Substitutions in a minibinder against an Actinomycetes glyoxalase-like domain-containing protein

Target sequence: MTHRPFATYVTGTTDEYRLDVVNDPEVDTPQTVVYFTARDIDAACRQAQRLLDAVDGPADRFGELYVHDGDGTALYCDTIHLPA

Starting binder sequence: FNARFRQEVLEALRDRYGRRSAFDWDVVRSLLRRHVAERGPPRSVEEAVAYLVRAAARGELRVVRLQ

This is the structural model for those sequences.
């Protein structure tokens, strides 16, 4: 298998995202998983921030944002932190 | 691997390849499990990232650009 390491994600459609909320960084399992749609990654990050702010949990919780590509694979996009 | 290590590795990869870069964690995890099998657990986030960057250069880890 000899394929290039980069691919372009096609845009112009609403994408399906997943936010994994991690309350305890010492374990592997997220406390809460939230699915949502957004127009682009910038919008997705803003919505993920709102969701992270709203979820009950410790002050040092963080989120991991994933997008689903065309074959359903979840791709890590960003880590979401609470503001100070 | 715990969530702290996952987050540190993934953030470092994103920082290396730039904003709007996305990665398949299942592939990253499989590559890191290969590291464990070949030479033991990575001793640091930096060691793990260096291994993953080399794997990406070989086409074993796909770096996806987001729009």
């Amino acid at each position: 298998m000899t394929h290039r390491p980069f691919a372009t994600y096609v845009t112009g459609t609403t994408d399906e995202y997943r936010l994994d909320v991690v309350n305890d960084p010492e374990v592997d399992t997220p406390q809460t998983v939230v699915y949502f749609t957004a127009r682009d990654i910038d919008a997705a990050c803003r919505q993920a921030q709102r969701l992270l702010d709203a979820v009950d949990g410790p002050a040092d919780r963080f989120g991991e944002l994933y997008v689903h590509d065309g074959d359903g694979t979840a791709l890590y996009c960003d880590t979401i932190h609470l503001p100070a | 691997f715990n969530a702290r290590f996952r987050q540190e590795v993934l953030e470092a990869l994103r920082d290396r390849y730039g904003r709007r870069s996305a990665f398949d964690w299942d592939v990253v995890r499989s590559l890191l499990r290969r590291h464990v099998a070949e030479r033991g657990p990575p001793r640091s986030v930096e060691e793990a990232v260096a291994y993953l960057v080399r794997a990406a250069a070989r086409g074993e880890l796909r770096v996806v650009r987001l729009q």

All structures and effects on binding described here were predicted by a model rather than measured, and are best read as plausible estimates.

(1) R4M and W25F weakened predicted binding relative to the starting design, which remained the template, the best design so far. In the binder's first helix, Met4 still touched target Pro25 but lacked the arginine's salt bridge to target Glu26, and nearby hydrogen bonds to the target backbone disappeared. These losses may have outweighed the closer packing of binder Phe25 against target Tyr66.

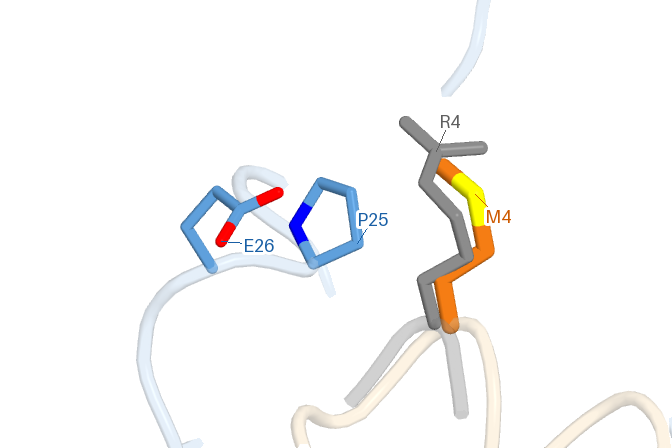
R4M beside target Pro25 and Glu26, with the old side chain gray, the new one orange and target residues blue. Each close-up shows one of several predicted models, with close polar atoms joined by dashes; the text goes by what most predictions agree on, which may be fewer bonds.

(2) With A3R, R6H and R20Y, predicted binding was much weaker. Binder Arg6 had formed salt bridges with target Asp28 and Glu64, whereas the shorter, largely neutral His6 made no lasting contact. Binder Arg3 paired with target Glu64 instead, apparently without compensating. Binder Tyr20 exchanged a salt bridge to target Asp42 for a hydrogen bond and packing.

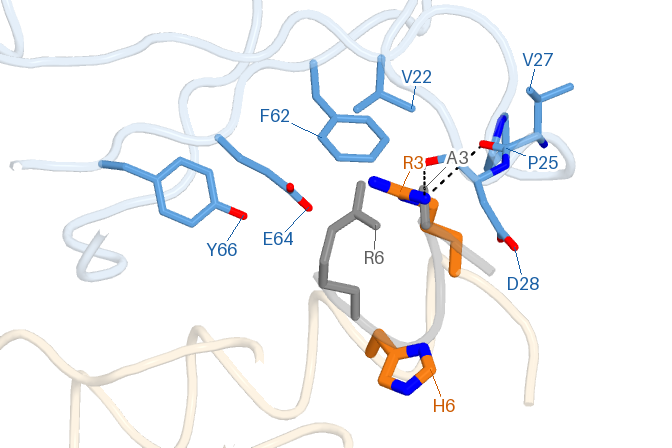
A3R and R6H with target Pro25, Asp28 and Glu64.

(3) The N2I, A22L variant was predicted to bind much more weakly. In the template, binder Asn2 hydrogen-bonded to target Glu26 and binder Ala22 rested on target Leu75. The variant could not be placed reliably on the target, leaving it unclear whether the lost amide or the added bulk mattered more.

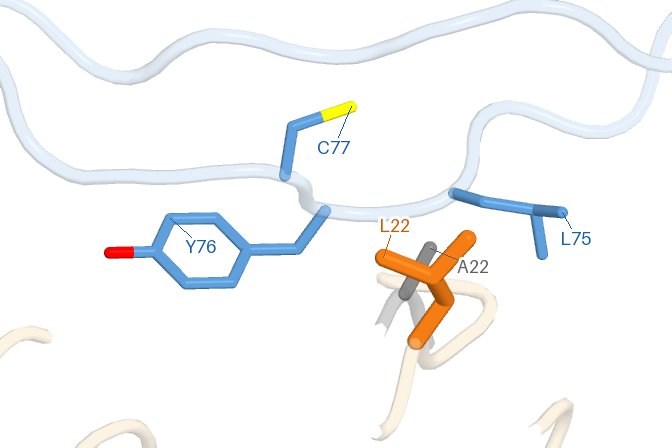
A22L with target Leu75, Tyr76 and Cys77.

(4) Combining N2Q, E11V and F23Q greatly weakened predicted binding. Valine could not reproduce the hydrogen bonds from binder Glu11 to target Thr79 and His81. Binder Phe23 had bonded to target Tyr76 through its backbone, which its ring may have helped position. The modelled complex was too uncertain to separate these effects from that of lengthening binder Asn2.

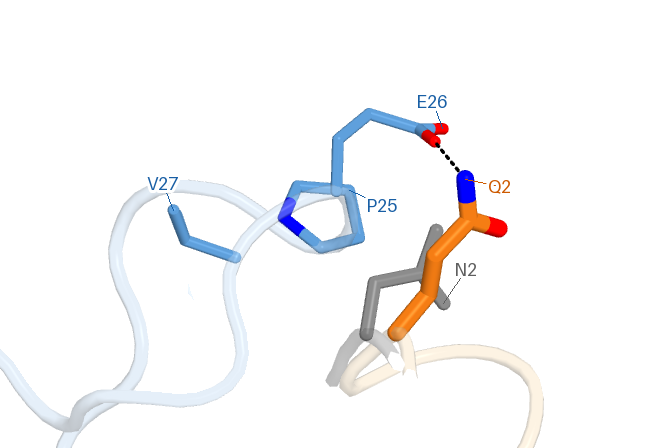
N2Q near target Pro25, Glu26 and Val27.

(5) R14E, R20I and V63Y gave far weaker predicted binding, with no dependable binding geometry. Binder Arg14 and Arg20 had paired with target Asp78 and Asp42, respectively, and binder Val63 had touched target Phe6. Removing both positive charges while placing a carboxylate near target Asp78 plausibly made a poor electrostatic match.

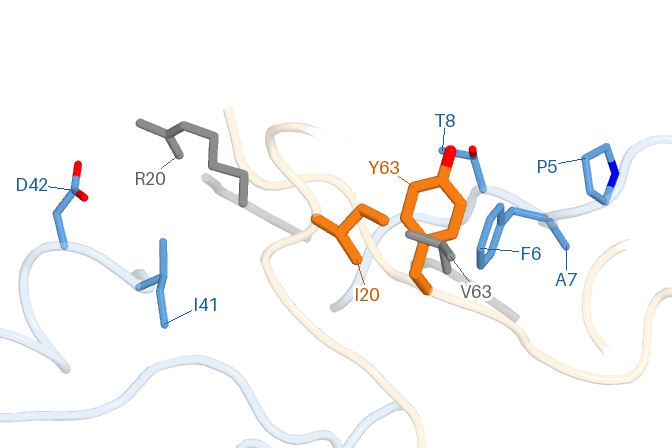
V63Y and R20I with target Phe6, Ile41 and Asp42.

(6) For F1Y, F23V and R62K, predicted binding was much weaker, and the binder's placement was unresolved. Two substitutions were conservative, with lysine retaining the charge that had faced target Asp69. Suspicion therefore fell on F23V, in the binder loop bonded to target Tyr76, although its effect was not isolated.

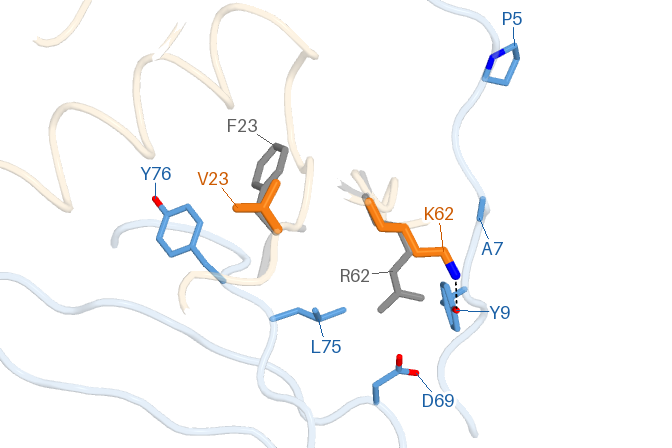
F23V and R62K with target Asp69, Leu75 and Tyr76.

(7) A3Y together with R4W made predicted binding weaker. Binder Tyr3 spread over a broader patch, reaching target Phe62 and Glu64, but binder Trp4 offered target Glu26 a hydrogen bond in place of a salt bridge. Binder Asn2 also lost its bond to that glutamate. The extra packing apparently did not repay the rearranged polar contacts.

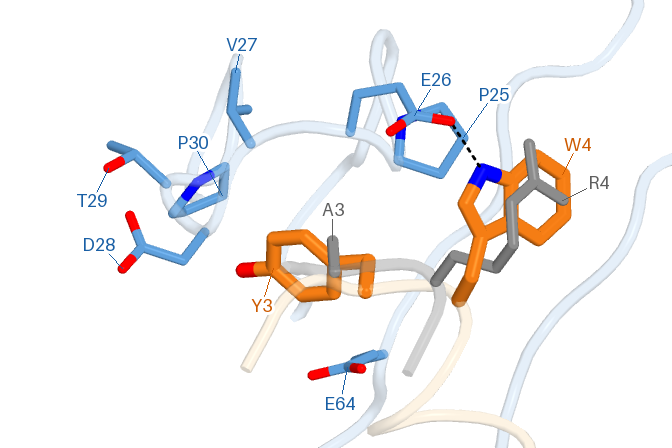
A3Y and R4W beside target Pro25, Glu26 and Glu64.

(8) Q7R and V27A strengthened predicted binding, and this variant became the template. Binder Arg7 lay against target Phe62 and Thr79 as the glutamine had, while binder position 27, in the second helix, had no persistent target contact before or after. Added positive charge may have suited this acidic surface, but the contacts themselves did not explain the gain.

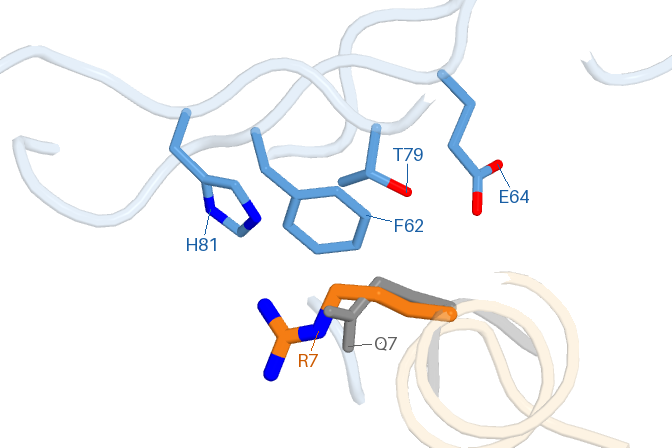
Q7R with target Phe62, Glu64 and Thr79.

(9) E11M, A57E and R62E left predicted binding essentially unchanged and were not retained. Binder Met11 replaced a hydrogen bond to target His81 with packing and still touched target Thr79. Binder Glu62 lost the salt bridge to target Asp69 and lay against target Phe6, while binder Glu57 remained uninvolved. The effects may have been small or may have cancelled.

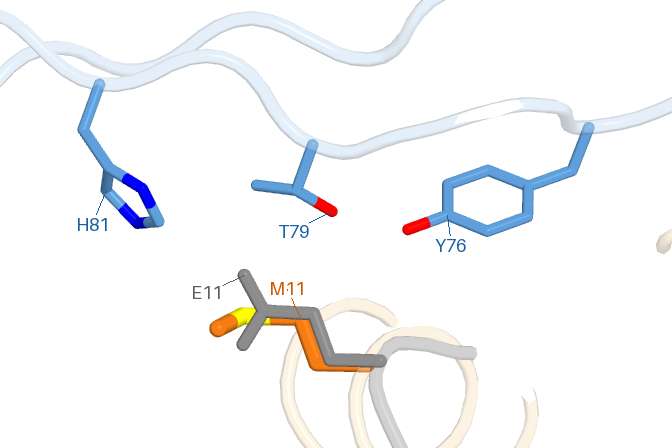
E11M with target Tyr76, Thr79 and His81.

(10) Introducing Y17W and R29A led to weaker predicted binding. Neither new side chain engaged the target, and binder Arg29 had only grazed target Asp28. The effect was perhaps indirect, since binder Ala3 lost its packing and backbone hydrogen bond with target Pro25 and touched target Glu26 and Asp28 instead.

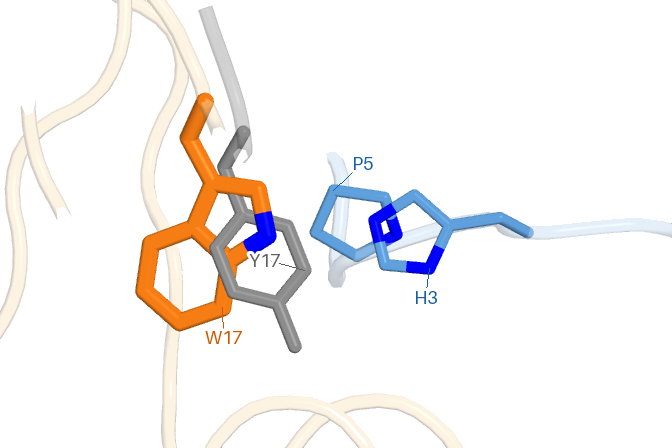
Y17W with target His3 and Pro5.

(11) The D24L, R65Y variant was predicted to bind more weakly. Binder Leu24 reached target Leu75, but binder Ala22 lost its contact with that residue, so one hydrophobic contact seemed merely to replace another. Binder Tyr65, like the arginine before it, only brushed target Tyr9 and Val10. No clear cause emerged.

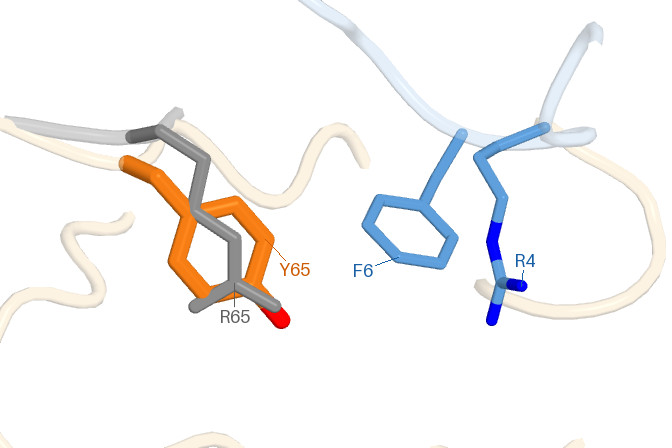
R65Y with target Arg4 and Phe6.

(12) With A56W and V63L, predicted binding weakened. Binder Trp56, in the third helix, gained contact with target Arg4 and Pro5. However, binder Leu63 lost the valine's packing on target Pro5 and its backbone hydrogen bond to target Ala7, and the salt bridge from binder Arg19 to target Asp42 disappeared. Beta-branched valine may have better supported an extended backbone.

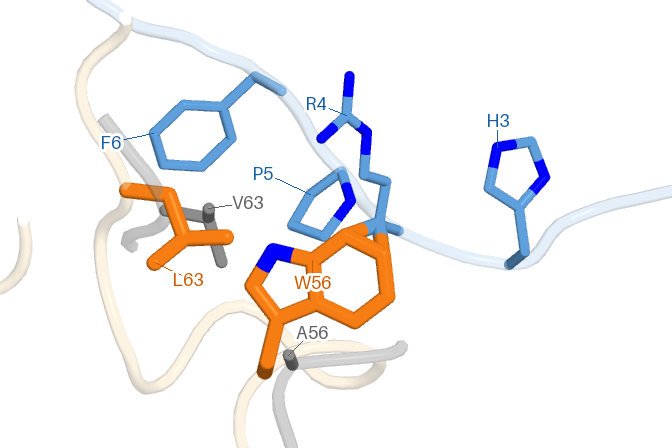
V63L and A56W with target Arg4, Pro5 and Phe6.

(13) F1P and N2S made no appreciable difference to predicted binding, and the template was kept. Binder Ser2 no longer touched target Glu26, and binder Ala3 lost its backbone hydrogen bonds to the target. New packing of binder Ala3 and Arg4 against that glutamate may have compensated.

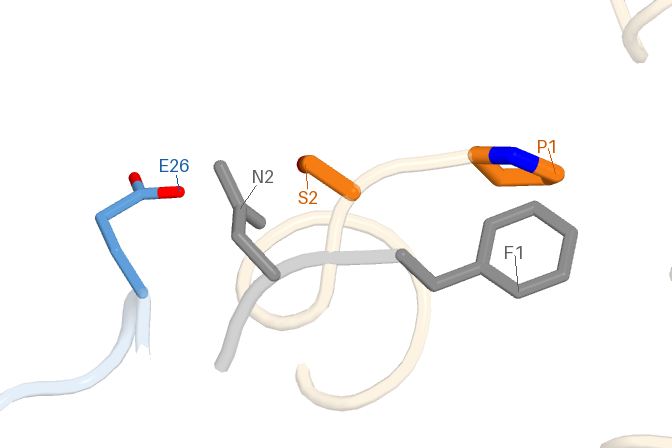
N2S and F1P near target Glu26, with the old binder superimposed on the new pose.

(14) Pairing E11M with V64P produced stronger predicted binding, and both entered the template. The flexible, nonpolar binder Met11 packed against target Thr79 and His81. Binder Pro64 kept the valine's contact with target Leu75 and may have stiffened its loop. Since E11M had brought no net gain in variant 9, the accompanying substitutions probably mattered.

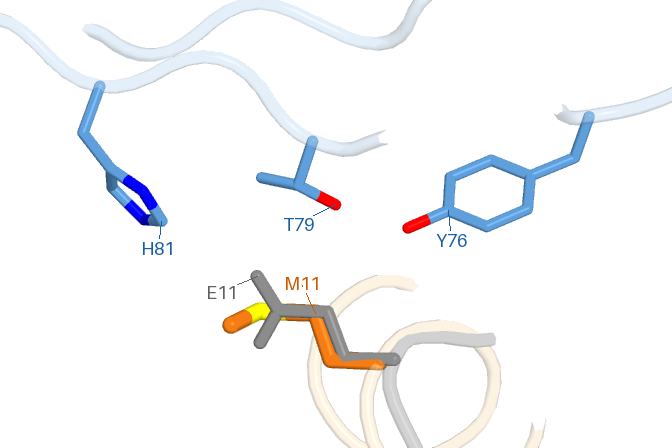
E11M beside target Tyr76, Thr79 and His81.

(15) R7M and R62P weakened predicted binding. Binder Met7 preserved the packing on target Phe62 and Thr79, but binder Pro62 could not pair with target Asp69, and binder Arg19 lost its salt bridge to target Asp42. Reduced charge attraction or a proline-constrained loop could have been responsible.

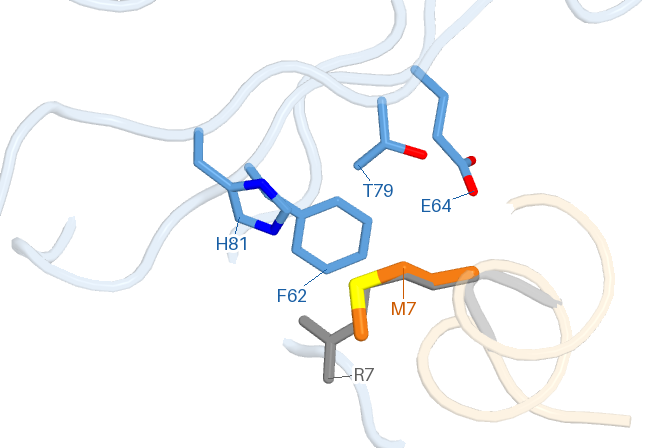
R7M with target Phe62, Glu64 and Thr79.

(16) After A3K, R20N and S21V, predicted binding was far weaker. Binder positions 20 and 21 had made only marginal contacts in the template. Binder Lys3 touched target Asp28 but lost the alanine's backbone hydrogen bonds to target Pro25 and Val27, and binder Arg4 also parted from that proline. The long lysine probably kept the helix end from seating closely.

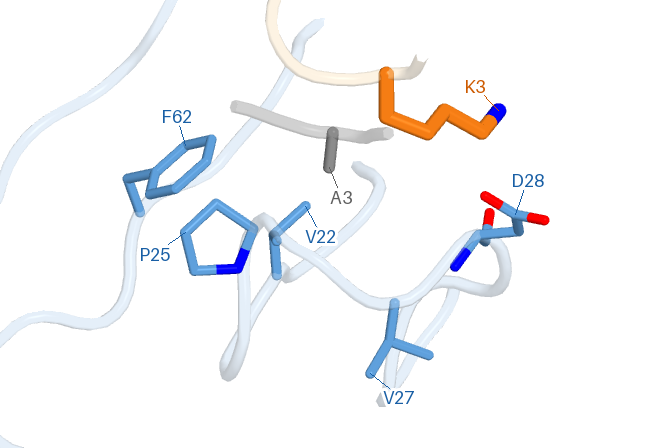
A3K with target Pro25, Val27 and Asp28.

(17) R6N plus L10W sharply weakened predicted binding and yielded no trustworthy arrangement of the complex. Asparagine removed the charge that binder Arg6 had presented to target Glu64, while tryptophan may have been too large where binder Leu10 met target Tyr76. Either could have unseated the first helix.

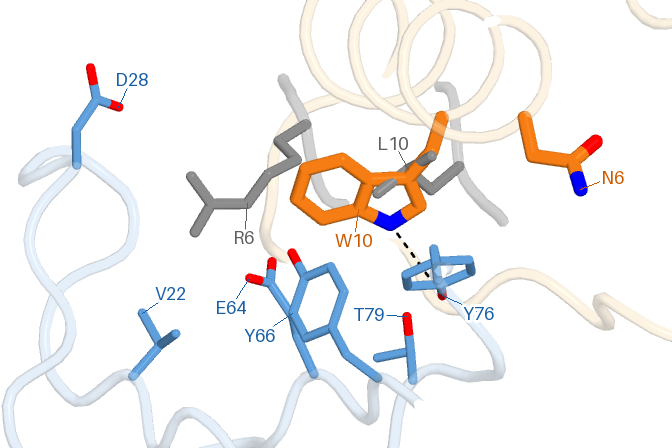
L10W and R6N with target Asp28, Glu64 and Tyr76.

(18) The R33E, R62E variant showed much weaker predicted binding. Binder Glu62 gave up the salt bridge to target Asp69, whereas binder position 33 had no stable target contact in either form. These modest changes did not account for so large an effect, although two charge reversals may have disfavored approach to an acidic target.

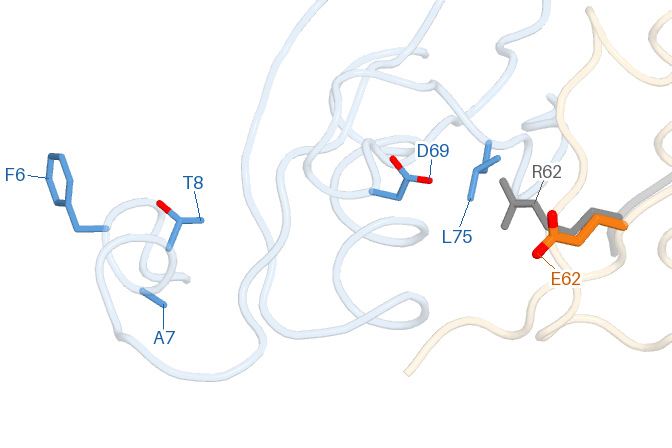
R62E with target Phe6, Asp69 and Leu75.

(19) D15E, A22L and R62E made predicted binding stronger and were carried forward. Where binder Ala22 had touched only target Leu75, Leu22 also reached target Val67 and Cys77. Neither binder Glu15 nor Glu62 held a target contact, so better filling of this hydrophobic patch was the likeliest explanation. In hindsight, this pointed toward N2I in variant 3 and R33E in variant 18, alone or through their combinations, as the liabilities.

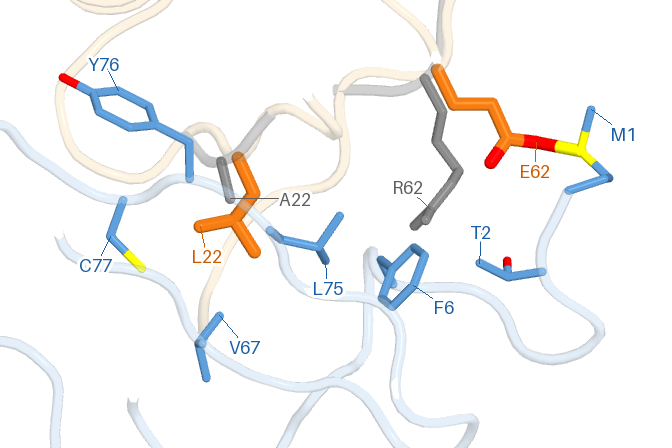
A22L and R62E with target Val67, Leu75 and Cys77.

Variant 19 was the best design overall, with much stronger predicted binding than the start. It carried Q7R, E11M, D15E, A22L, V27A, R62E and V64P.

Final binder sequence: FNARFRREVLMALRERYGRRSLFDWDAVRSLLRRHVAERGPPRSVEEAVAYLVRAAARGELEVPRLQ

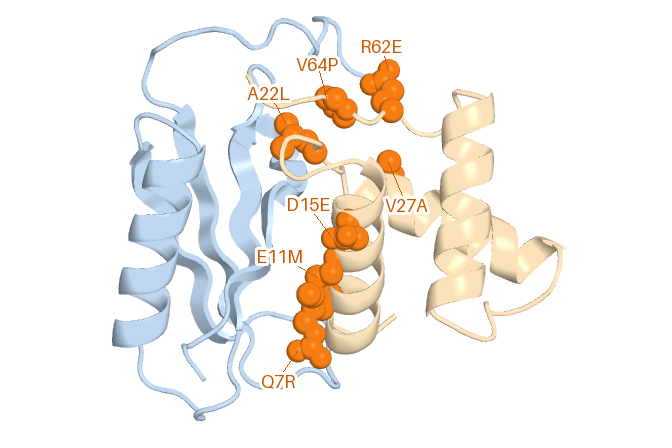
The final complex, with the target pale blue, the binder pale orange and side chains that differ from the start as orange spheres.

The predictions favored a first helix that presented positive charge to the target's acidic residues, with binder Arg4, Arg6 and Arg14 meeting target Glu26, Glu64 and Asp78, respectively. They also favored a small polar residue at binder position 2 and alanine at position 3, whose backbone bonded to target Pro25 and Val27. Binder Arg7, Leu10 and Met11 supplied aliphatic surface over target Phe62, Tyr76 and Thr79. Beyond the helix, the preferred design placed binder Leu22 on the hydrophobic patch around target Leu75, binder Phe23 against target Tyr76, and binder Leu66 on target Ile41.

Substitutions were always made in groups, so individual preferences remained inferences. With that limit, the predictions argued against enlarging binder position 3 or 10, replacing binder Phe23, or removing the arginines that anchored the first helix. The salt bridge from binder position 62 appeared dispensable, and extra packing generally did not help when it came at the cost of backbone hydrogen bonds.